# Replacing side chains on a minibinder for a Gemmata response regulator

The surface this binder covers is a largely nonpolar stretch of helix and neighboring loops on a response regulator from Gemmata.

Target: MLAPVGSLVLVVDDDPAVRAVVSLMVTHLGHTALVATCGAEAVALAAERNPTAALLDVRMPGMDGPATLDALRAFDPAIQCAFLTGHPGEYAEGELYGRGAVAVLAKPVTLTTLGAALDRALSPVTV

Starting binder, 65 residues: QSIFDKLQALAEKLVKQKGDVSESEAKRAFDEFMRKYGPESDPSYYSMLFQGFLFLKEIIKEKRQ

Folding the sequences together gives this model.
């Protein structure tokens, strides 16, 4: 795959199962996982650590995934995002892609689907 | 203490005792675990934990062999 090894990936989900499983997969793929339990924590971590990519739960209490992406992009317009969704159709996928997401993944994610999404999110910009 | 710590311990125990288990054997062990410790009401939670369990099992197997 073409993704750079050792990239910093933000993982945001209020579900501890998702946080644990996704972060293990991110680490297995050779990246560093930054784990946040909510959108506000995610924004704070991103401002401090400047992750290259974010894996955002779509539906979270308070600041949801789309709102979190908007907040991240306000200070880092280059950050790449994939959304994780618990229910097909809980957001129109067009809205998620329109906000600049490179992928929308249904939970449960697998190593294969997560790896493909990270490859898209971490791919170098071509000239 | 968390359900994840218990799940990781289950995966380590299964790999240590049996090494190379089929997905159906893994699912039986996982379903027993979920009856004892898991919440009953969210199918996507069950599915996510099961994928996590299968992933943990394979990683632990690779590292212990």
């Amino acid at each position: 795959m073409l993704a750079p090894v050792g990239s910093l990936v933000l993982v945001v989900d209020d579900d501890p199962a998702v946080r644990a499983v996704v972060s293990l997969m991110v680490t297995h793929l050779g990246h560093t996982a930054l784990v946040a339990t909510c959108g506000a924590e995610a924004v704070a971590l991103a401002a401090e650590r400047n992750p290259t990519a974010a894996l955002l739960d779509v539906r979270m209490p308070g600041m949801d995934g789309p709102a979190t992406l908007d907040a991240l992009r306000a200070f880092d317009p280059a950050i790449q995002c994939a959304f994780l969704t618990g229910h097909p159709g809980e957001y129109a996928e067009g809205e998620l892609y329109g906000r600049g997401a490179v992928a929308v993944l249904a939970k449960p994610v697998t190593l294969t689907t997560l790896g493909a999404a990270l490859d898209r999110a971490l791919s170098p910009v071509t000239v | 203490q968390s359900i994840f710590d218990k799940l990781q311990a289950l995966a380590e125990k299964l790999v240590k005792q049996k090494g190379d288990v089929s997905e159906s054997e893994a699912k039986r062990a996982f379903d027993e675990f979920m009856r004892k410790y898991g919440p009953e009401s969210d199918p996507s939670y069950y599915s996510m934990l099961f994928q996590g369990f299968l992933f943990l099992k394979e990683i632990i197997k690779e590292k212990r062999q």

Every structure here is modelled, and each gain or loss in binding is a computed prediction that no measurement has checked. Each step makes replacements in the current lead, the best binder so far. Initially that is the starting design, which cannot be placed reliably on the target.

## Step 1: S47T

Binder S47, in helix 3, has no established contacts. What is the predicted binding outcome of S47T?

Result: A reduction. Threonine adds a methyl group, but the placement stays uncertain, so contacts offer no explanation.

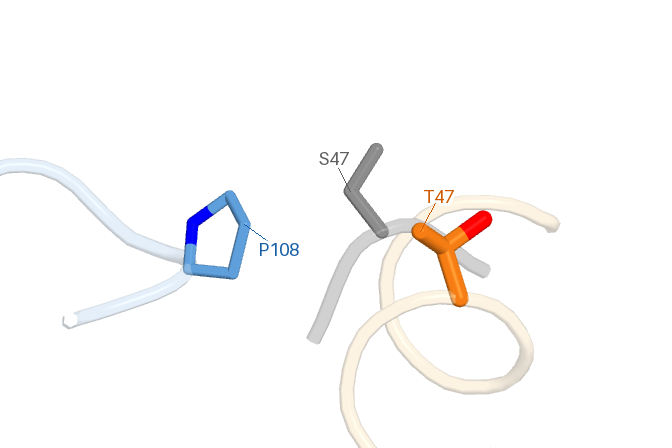
S47T near target P108, with the old side chain gray, the new one orange and the target's residues blue. Throughout, dashed lines are the polar contacts of just the one model drawn; only those that persist from model to model count as bonds in the text.

## Step 2: L56P, I59L, E62R

These helix 3 residues also lack established partners. In predicted binding, is the variant an improvement or a regression?

Result: A regression, again without a dependable pose. Proline may disrupt the helix, though its effect is not isolated.

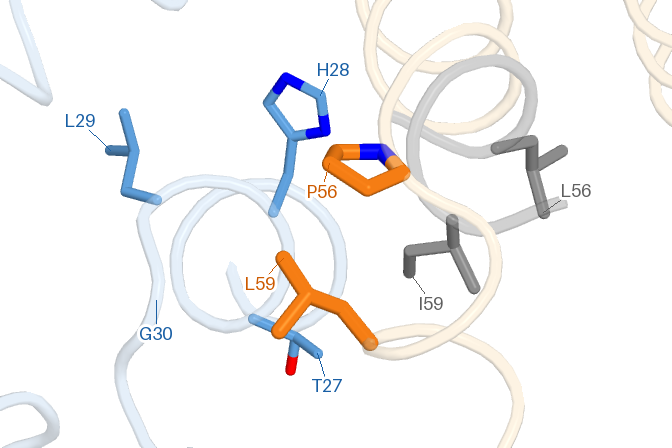
I59L and L56P near target T27, H28, L29 and G30, with the old binder laid onto the new pose.

## Step 3: M48Q

Binder M48, in helix 3, has no defined contacts either. True or false: M48Q strengthens predicted binding.

Result: True, by a large margin, and this becomes the current lead. A clear pose emerges, with Q48 nestled against target A17, V18, V21, P108 and V109 and hydrogen-bonded to the V109 backbone. Glutamine has roughly methionine's reach but ends in an amide, which probably fixes the helix in place through that bond.

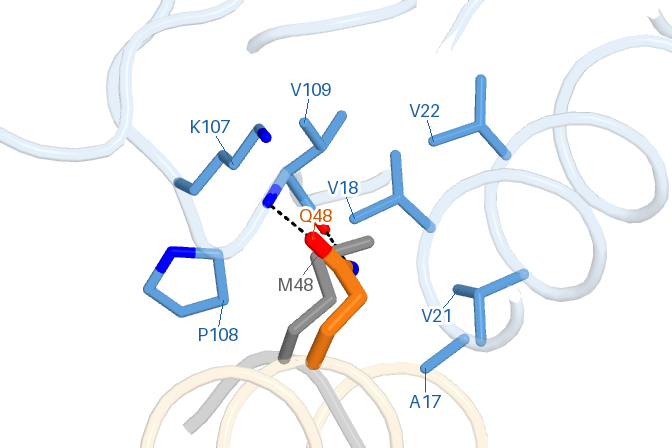
M48Q among target A17, V18, V21, P108 and V109.

## Step 4: F4L, Y45R, S47M

Binder F4, in helix 1, rests against target A17 and A20. In helix 3, Y45 meets target P16 and A17, while S47 grazes target P108. With these replacements, would the modelled complex be more or less stable?

Result: Much less stable, and the pose becomes unreliable. A smaller side chain at 4, a charge at 45 or extra bulk at 47 could each contribute.

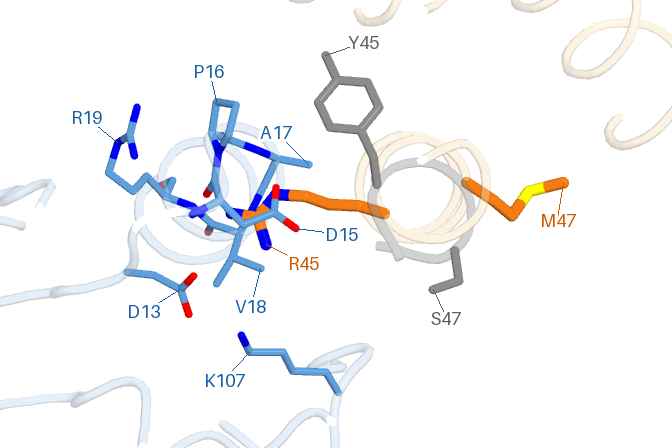
Y45R and S47M near target D15, P16, A17 and K107, with the variant laid onto the earlier pose.

## Step 5: F4E, L49G

Binder F4 covers target A17 and A20, and L49 in helix 3 also touches A17. What do F4E and L49G do to predicted binding?

Result: A large reduction, with no trustworthy placement. Both remove hydrophobic surface that probably suits these alanines, and glycine may also loosen the helix.

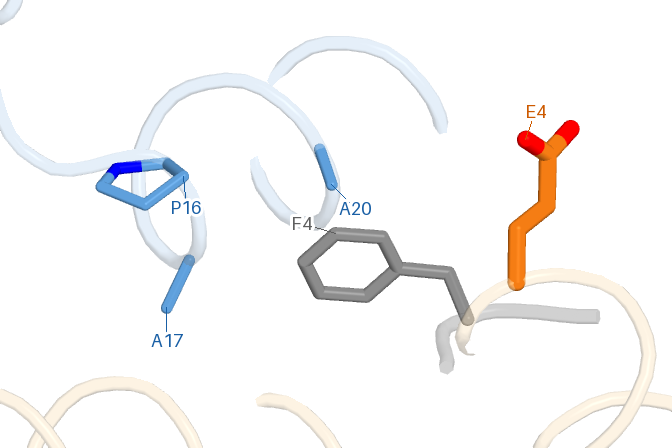
F4E near target P16, A17 and A20, with the variant laid onto the earlier pose.

## Step 6: F4M, Y45Q, S47D

Binder F4 and Y45 lie around target A17, and S47 brushes target P108. Is this variant a predicted improvement or regression over the current lead?

Result: An improvement, and all three replacements carry forward. M4 lies against target A20 and V21, Q45 keeps A17 and hydrogen-bonds to target D15, and D47 sits more fully against P108. An amide is a plausible partner for aspartate, but no replacement can claim the gain alone.

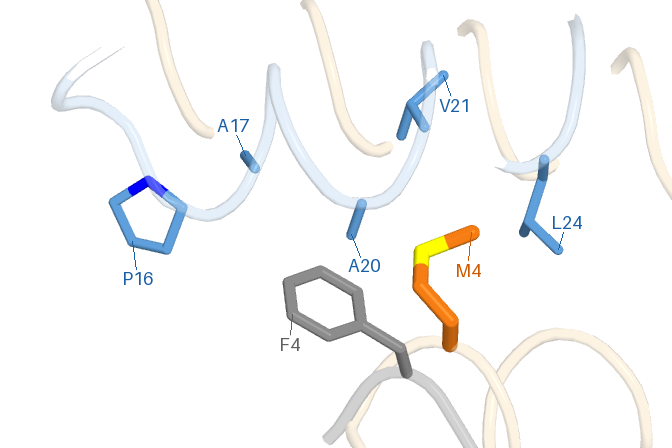
F4M beside target A17, A20, V21 and L24.

## Step 7: F55L

Binder F55, in helix 3, spans target L24, M25, H28 and L111. True or false: F55L strengthens computed binding.

Result: False; predicted binding is essentially unchanged, and the current lead keeps F55. Leucine loses L111 but retains the rest, while binder L56 reaches L24, perhaps compensating. An aromatic ring appears dispensable here.

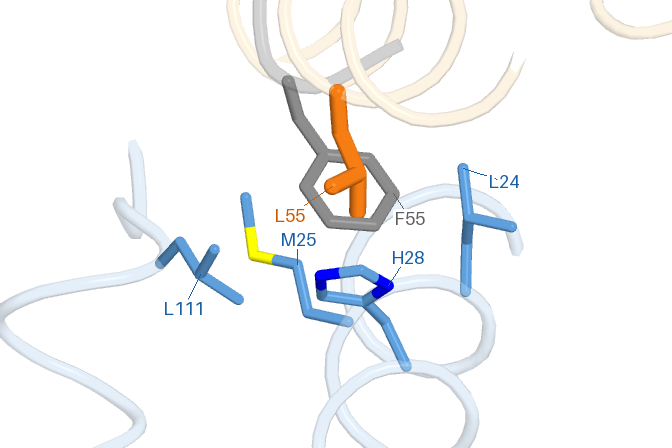
F55L beside target L24, M25, H28 and L111.

## Step 8: Q48V

Binder Q48 sits between the target's helix and loop, bonded to the V109 backbone. Would Q48V make the modelled complex more or less stable?

Result: Far less stable. Valine still touches target A17, V18, V21 and P108 but loses V109, and binder Q51 leaves target T110. A short side chain with no amide apparently cannot secure the loop.

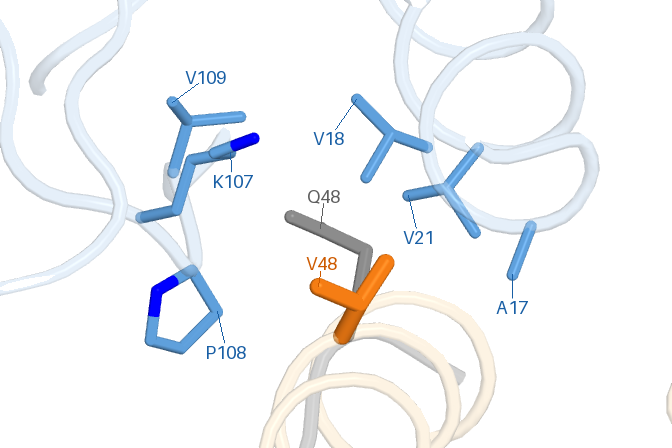
Q48V among target A17, V18, V21, P108 and V109.

## Step 9: S44N, I59F, E62A

In binder helix 3, S44 has no lasting target contact, I59 leans on target H28, and E62 skims it. What binding outcome is expected from these replacements?

Result: A large reduction. F59 keeps H28, N44 and A62 have no stable partners, and binder L56 gains target L24. These modest shifts do not explain the loss.

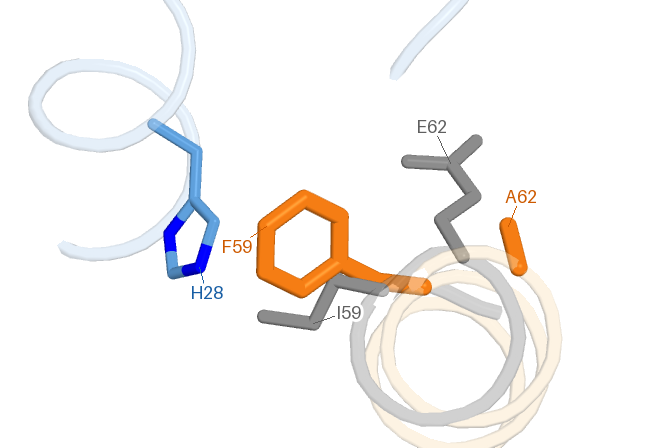
I59F and E62A beside target H28.

## Step 10: Q8K, P43E, F55L

Binder Q8 (helix 1) and P43 (helix 3) make no regular target contact; F55 covers target L24, M25, H28 and L111. Does predicted binding improve or regress?

Result: It regresses. L55 keeps all those partners and binder L56 gains L24, but binder Q51 loses target P108. Since F55L alone is neutral, Q8K or P43E is probably involved, although neither new residue engages the target.

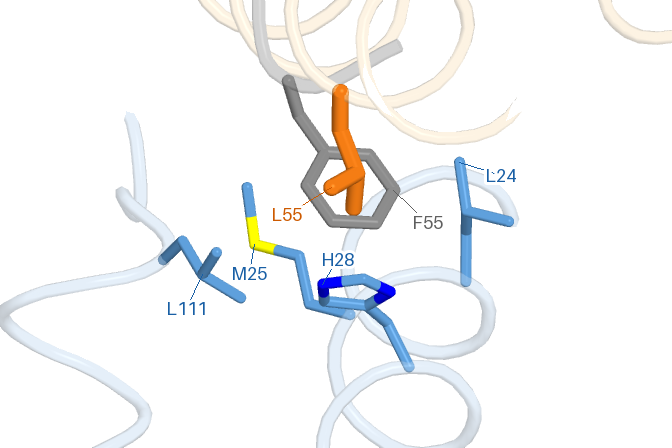
F55L against target L24, M25, H28 and L111.

## Step 11: M4F, Q45L, I59V

Binder M4 touches target A20 and V21, Q45 bonds to target D15 and meets A17, and I59 contacts target H28. True or false: these replacements strengthen predicted binding.

Result: False; predicted binding gets much weaker. F4 adds target L24, V59 keeps H28, and L45 keeps A17 but cannot hydrogen-bond to D15. That missing bond is a plausible cause, though an unisolated one.

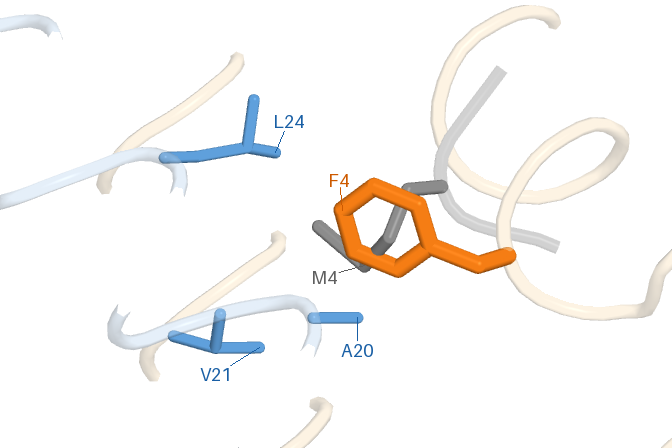
M4F beside target A20, V21 and L24.

## Step 12: D47E, L49S, F55M

Binder D47 adjoins target P108, L49 meets target A17, and F55 covers the patch around target M25. Would the computed complex be more or less stable with these replacements?

Result: Much less stable, with no reliable pose. Serine strips hydrophobic bulk from position 49, as glycine does in step 5, but either partner replacement could also matter.

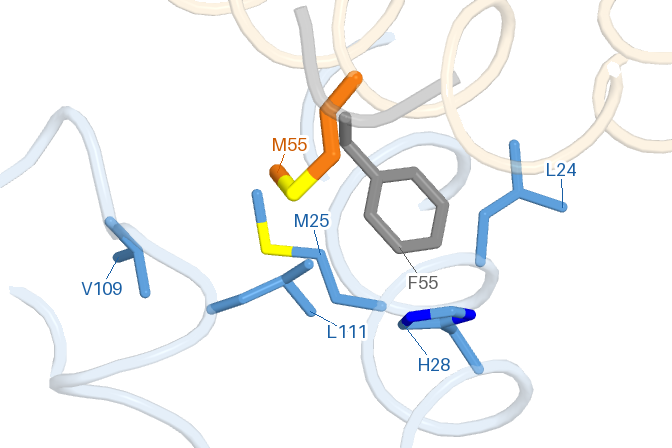
F55M near target L24, M25, H28, V109 and L111.

## Step 13: D47E, L49I, E62T

Binder D47 and L49 touch target P108 and A17 respectively, and E62 grazes target H28. What is the predicted binding outcome?

Result: A large reduction. I49 keeps A17, E47 only brushes P108, and T62 loses H28. Target D15 now bonds to binder S41 and the D42 backbone instead of Q45, which gains target V18. Binder Q48 loses target V21, and Q51 loses target T110. The new bonds apparently cannot offset the disturbed fit of helix 3.

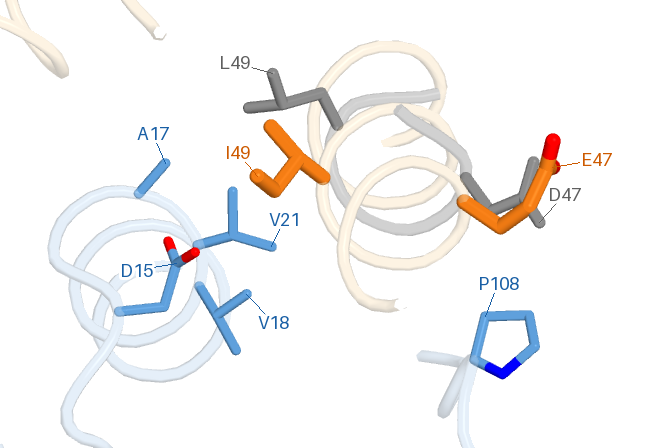
L49I and D47E near target D15, A17, V21 and P108.

## Step 14: G52F, F55Y

Binder G52, in helix 3, lightly contacts target V21, and F55 lies against target L24, M25, H28 and L111. Are these replacements a predicted improvement or regression?

Result: A large regression, and the placement becomes uncertain. A ring at 52 may crowd the closely approaching helices, or tyrosine's hydroxyl may sit poorly in the mostly nonpolar patch.

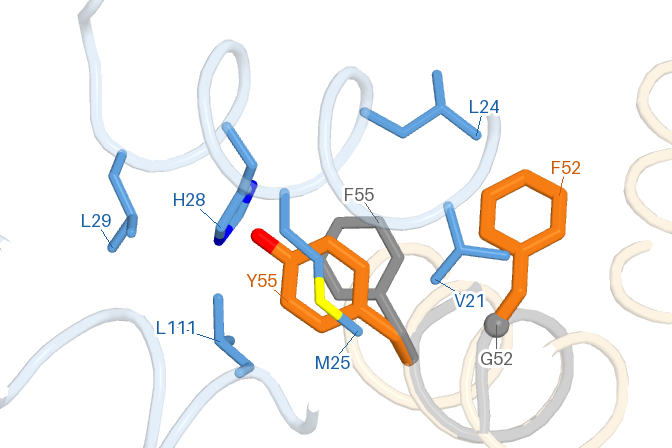
F55Y and G52F near target V21, L24, M25 and H28, with the variant laid onto the earlier pose.

## Step 15: Q48W, F55E, I59F

Binder Q48 bonds to the target's V109 backbone, while F55 and I59 share target H28. True or false: this variant strengthens modelled binding.

Result: False; predicted binding weakens, and the pose shifts. W48 touches target V18, K107, P108 and V109 without the hydrogen bond. E55 bonds to the backbone of target L111, and F59 meets H28 and L111. Binder M4 trades target A20 and V21 for S23, binder I3 and L7 take up A20, and D47 leaves P108. The new arrangement seems to compensate only partly.

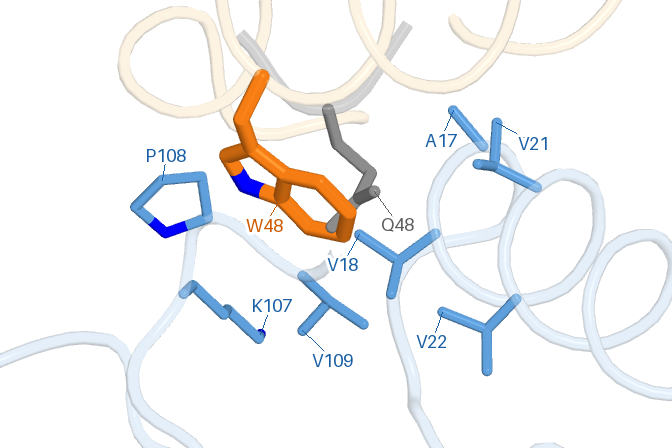
Q48W near target V18, K107, P108 and V109.

## Step 16: Q51N, F55L

Binder Q51, in helix 3, rests against target P108 and T110, and F55 spans target L24, M25, H28 and L111. Would these replacements leave the modelled complex more or less stable?

Result: Far less stable. N51 only skims target M25, P108, V109 and T110. As in step 7, L55 loses L111 and binder L56 gains L24. Because that change alone is neutral, asparagine's shorter reach is the likely cause.

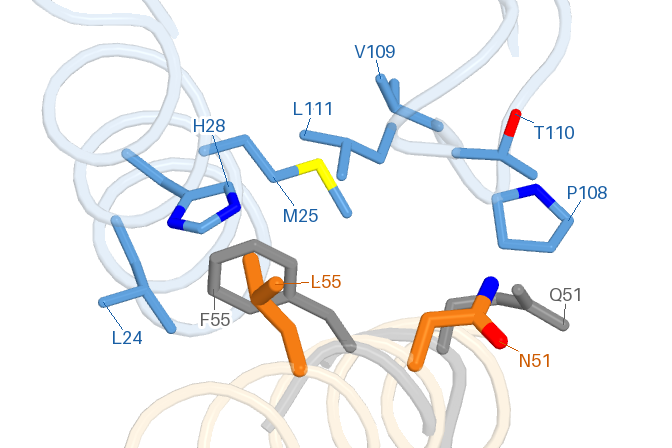
F55L and Q51N near target M25, P108, T110 and L111.

## Step 17: Q48F

Binder Q48 fits against target A17, V18, V21 and P108 and bonds to the V109 backbone. What is the predicted outcome of Q48F?

Result: A large reduction, with no dependable pose. Like methionine, valine and tryptophan, phenylalanine lacks the amide, suggesting that hydrophobic bulk cannot substitute for glutamine's bond.

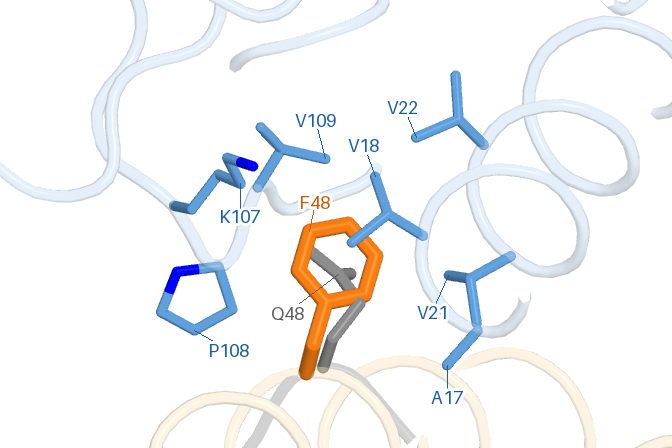
Q48F near target A17, V18, V21, P108 and V109.

## Step 18: K57V, E58K

Binder K57 and E58, in helix 3, have no persistent target contacts. In predicted binding, is this pair of replacements an improvement or a regression?

Result: An improvement, and both are kept. Neither new residue settles against the target, so contacts do not explain the gain.

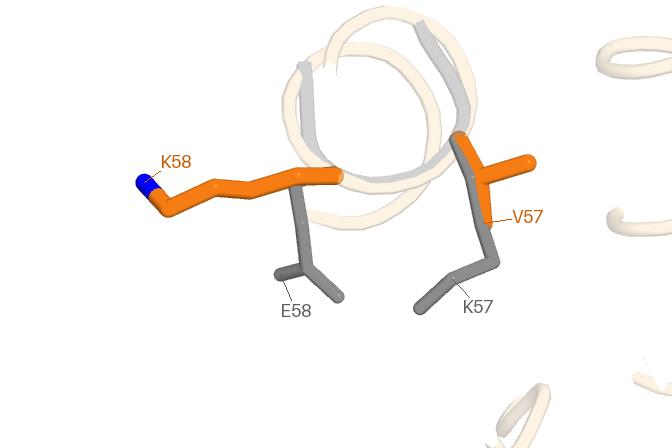
E58K and K57V, with no target residue close enough to draw.

## What this target wants from a binder

The best design overall comes from step 18 and carries F4M, Y45Q, S47D, M48Q, K57V and E58K. It has a well-defined modelled interface and far better predicted binding than the start.

Final binder: QSIMDKLQALAEKLVKQKGDVSESEAKRAFDEFMRKYGPESDPSQYDQLFQGFLFLVKIIKEKRQ

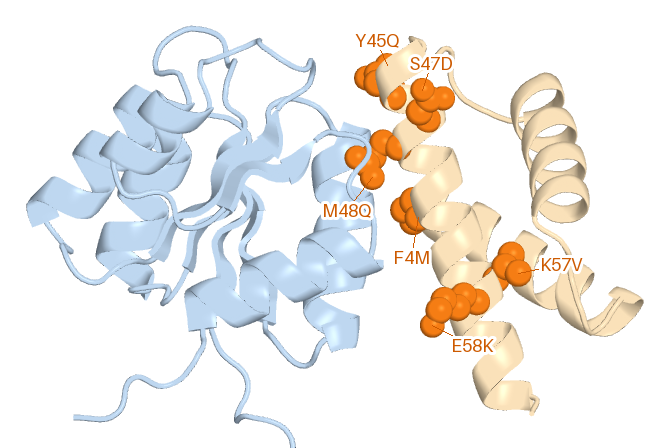
The whole final complex, target pale blue and binder pale orange, with side chains that differ from the start as orange spheres.

The predictions favor an interface carried by binder helix 3. The clearest preference is glutamine at 48, lying among nonpolar target residues and bonding to the V109 backbone. Position 51 appears to need glutamine's length to reach target P108 and T110. Position 55 suits a hydrophobic side chain, phenylalanine or leucine, against target L24, M25 and H28.

Evidence from combined replacements more tentatively favors binder Q45 bonding to target D15, D47 beside target P108, L49 against target A17 and I59 against target H28. From helix 1, M4 covers target V21 and L24 in the final model.

The predictions argue against hydrophobic substitutes at 48 and a shorter side chain at 51. With less certainty, they also discourage stripping bulk from 49, lengthening 47, crowding 52, placing a charge at 4 or putting proline within helix 3.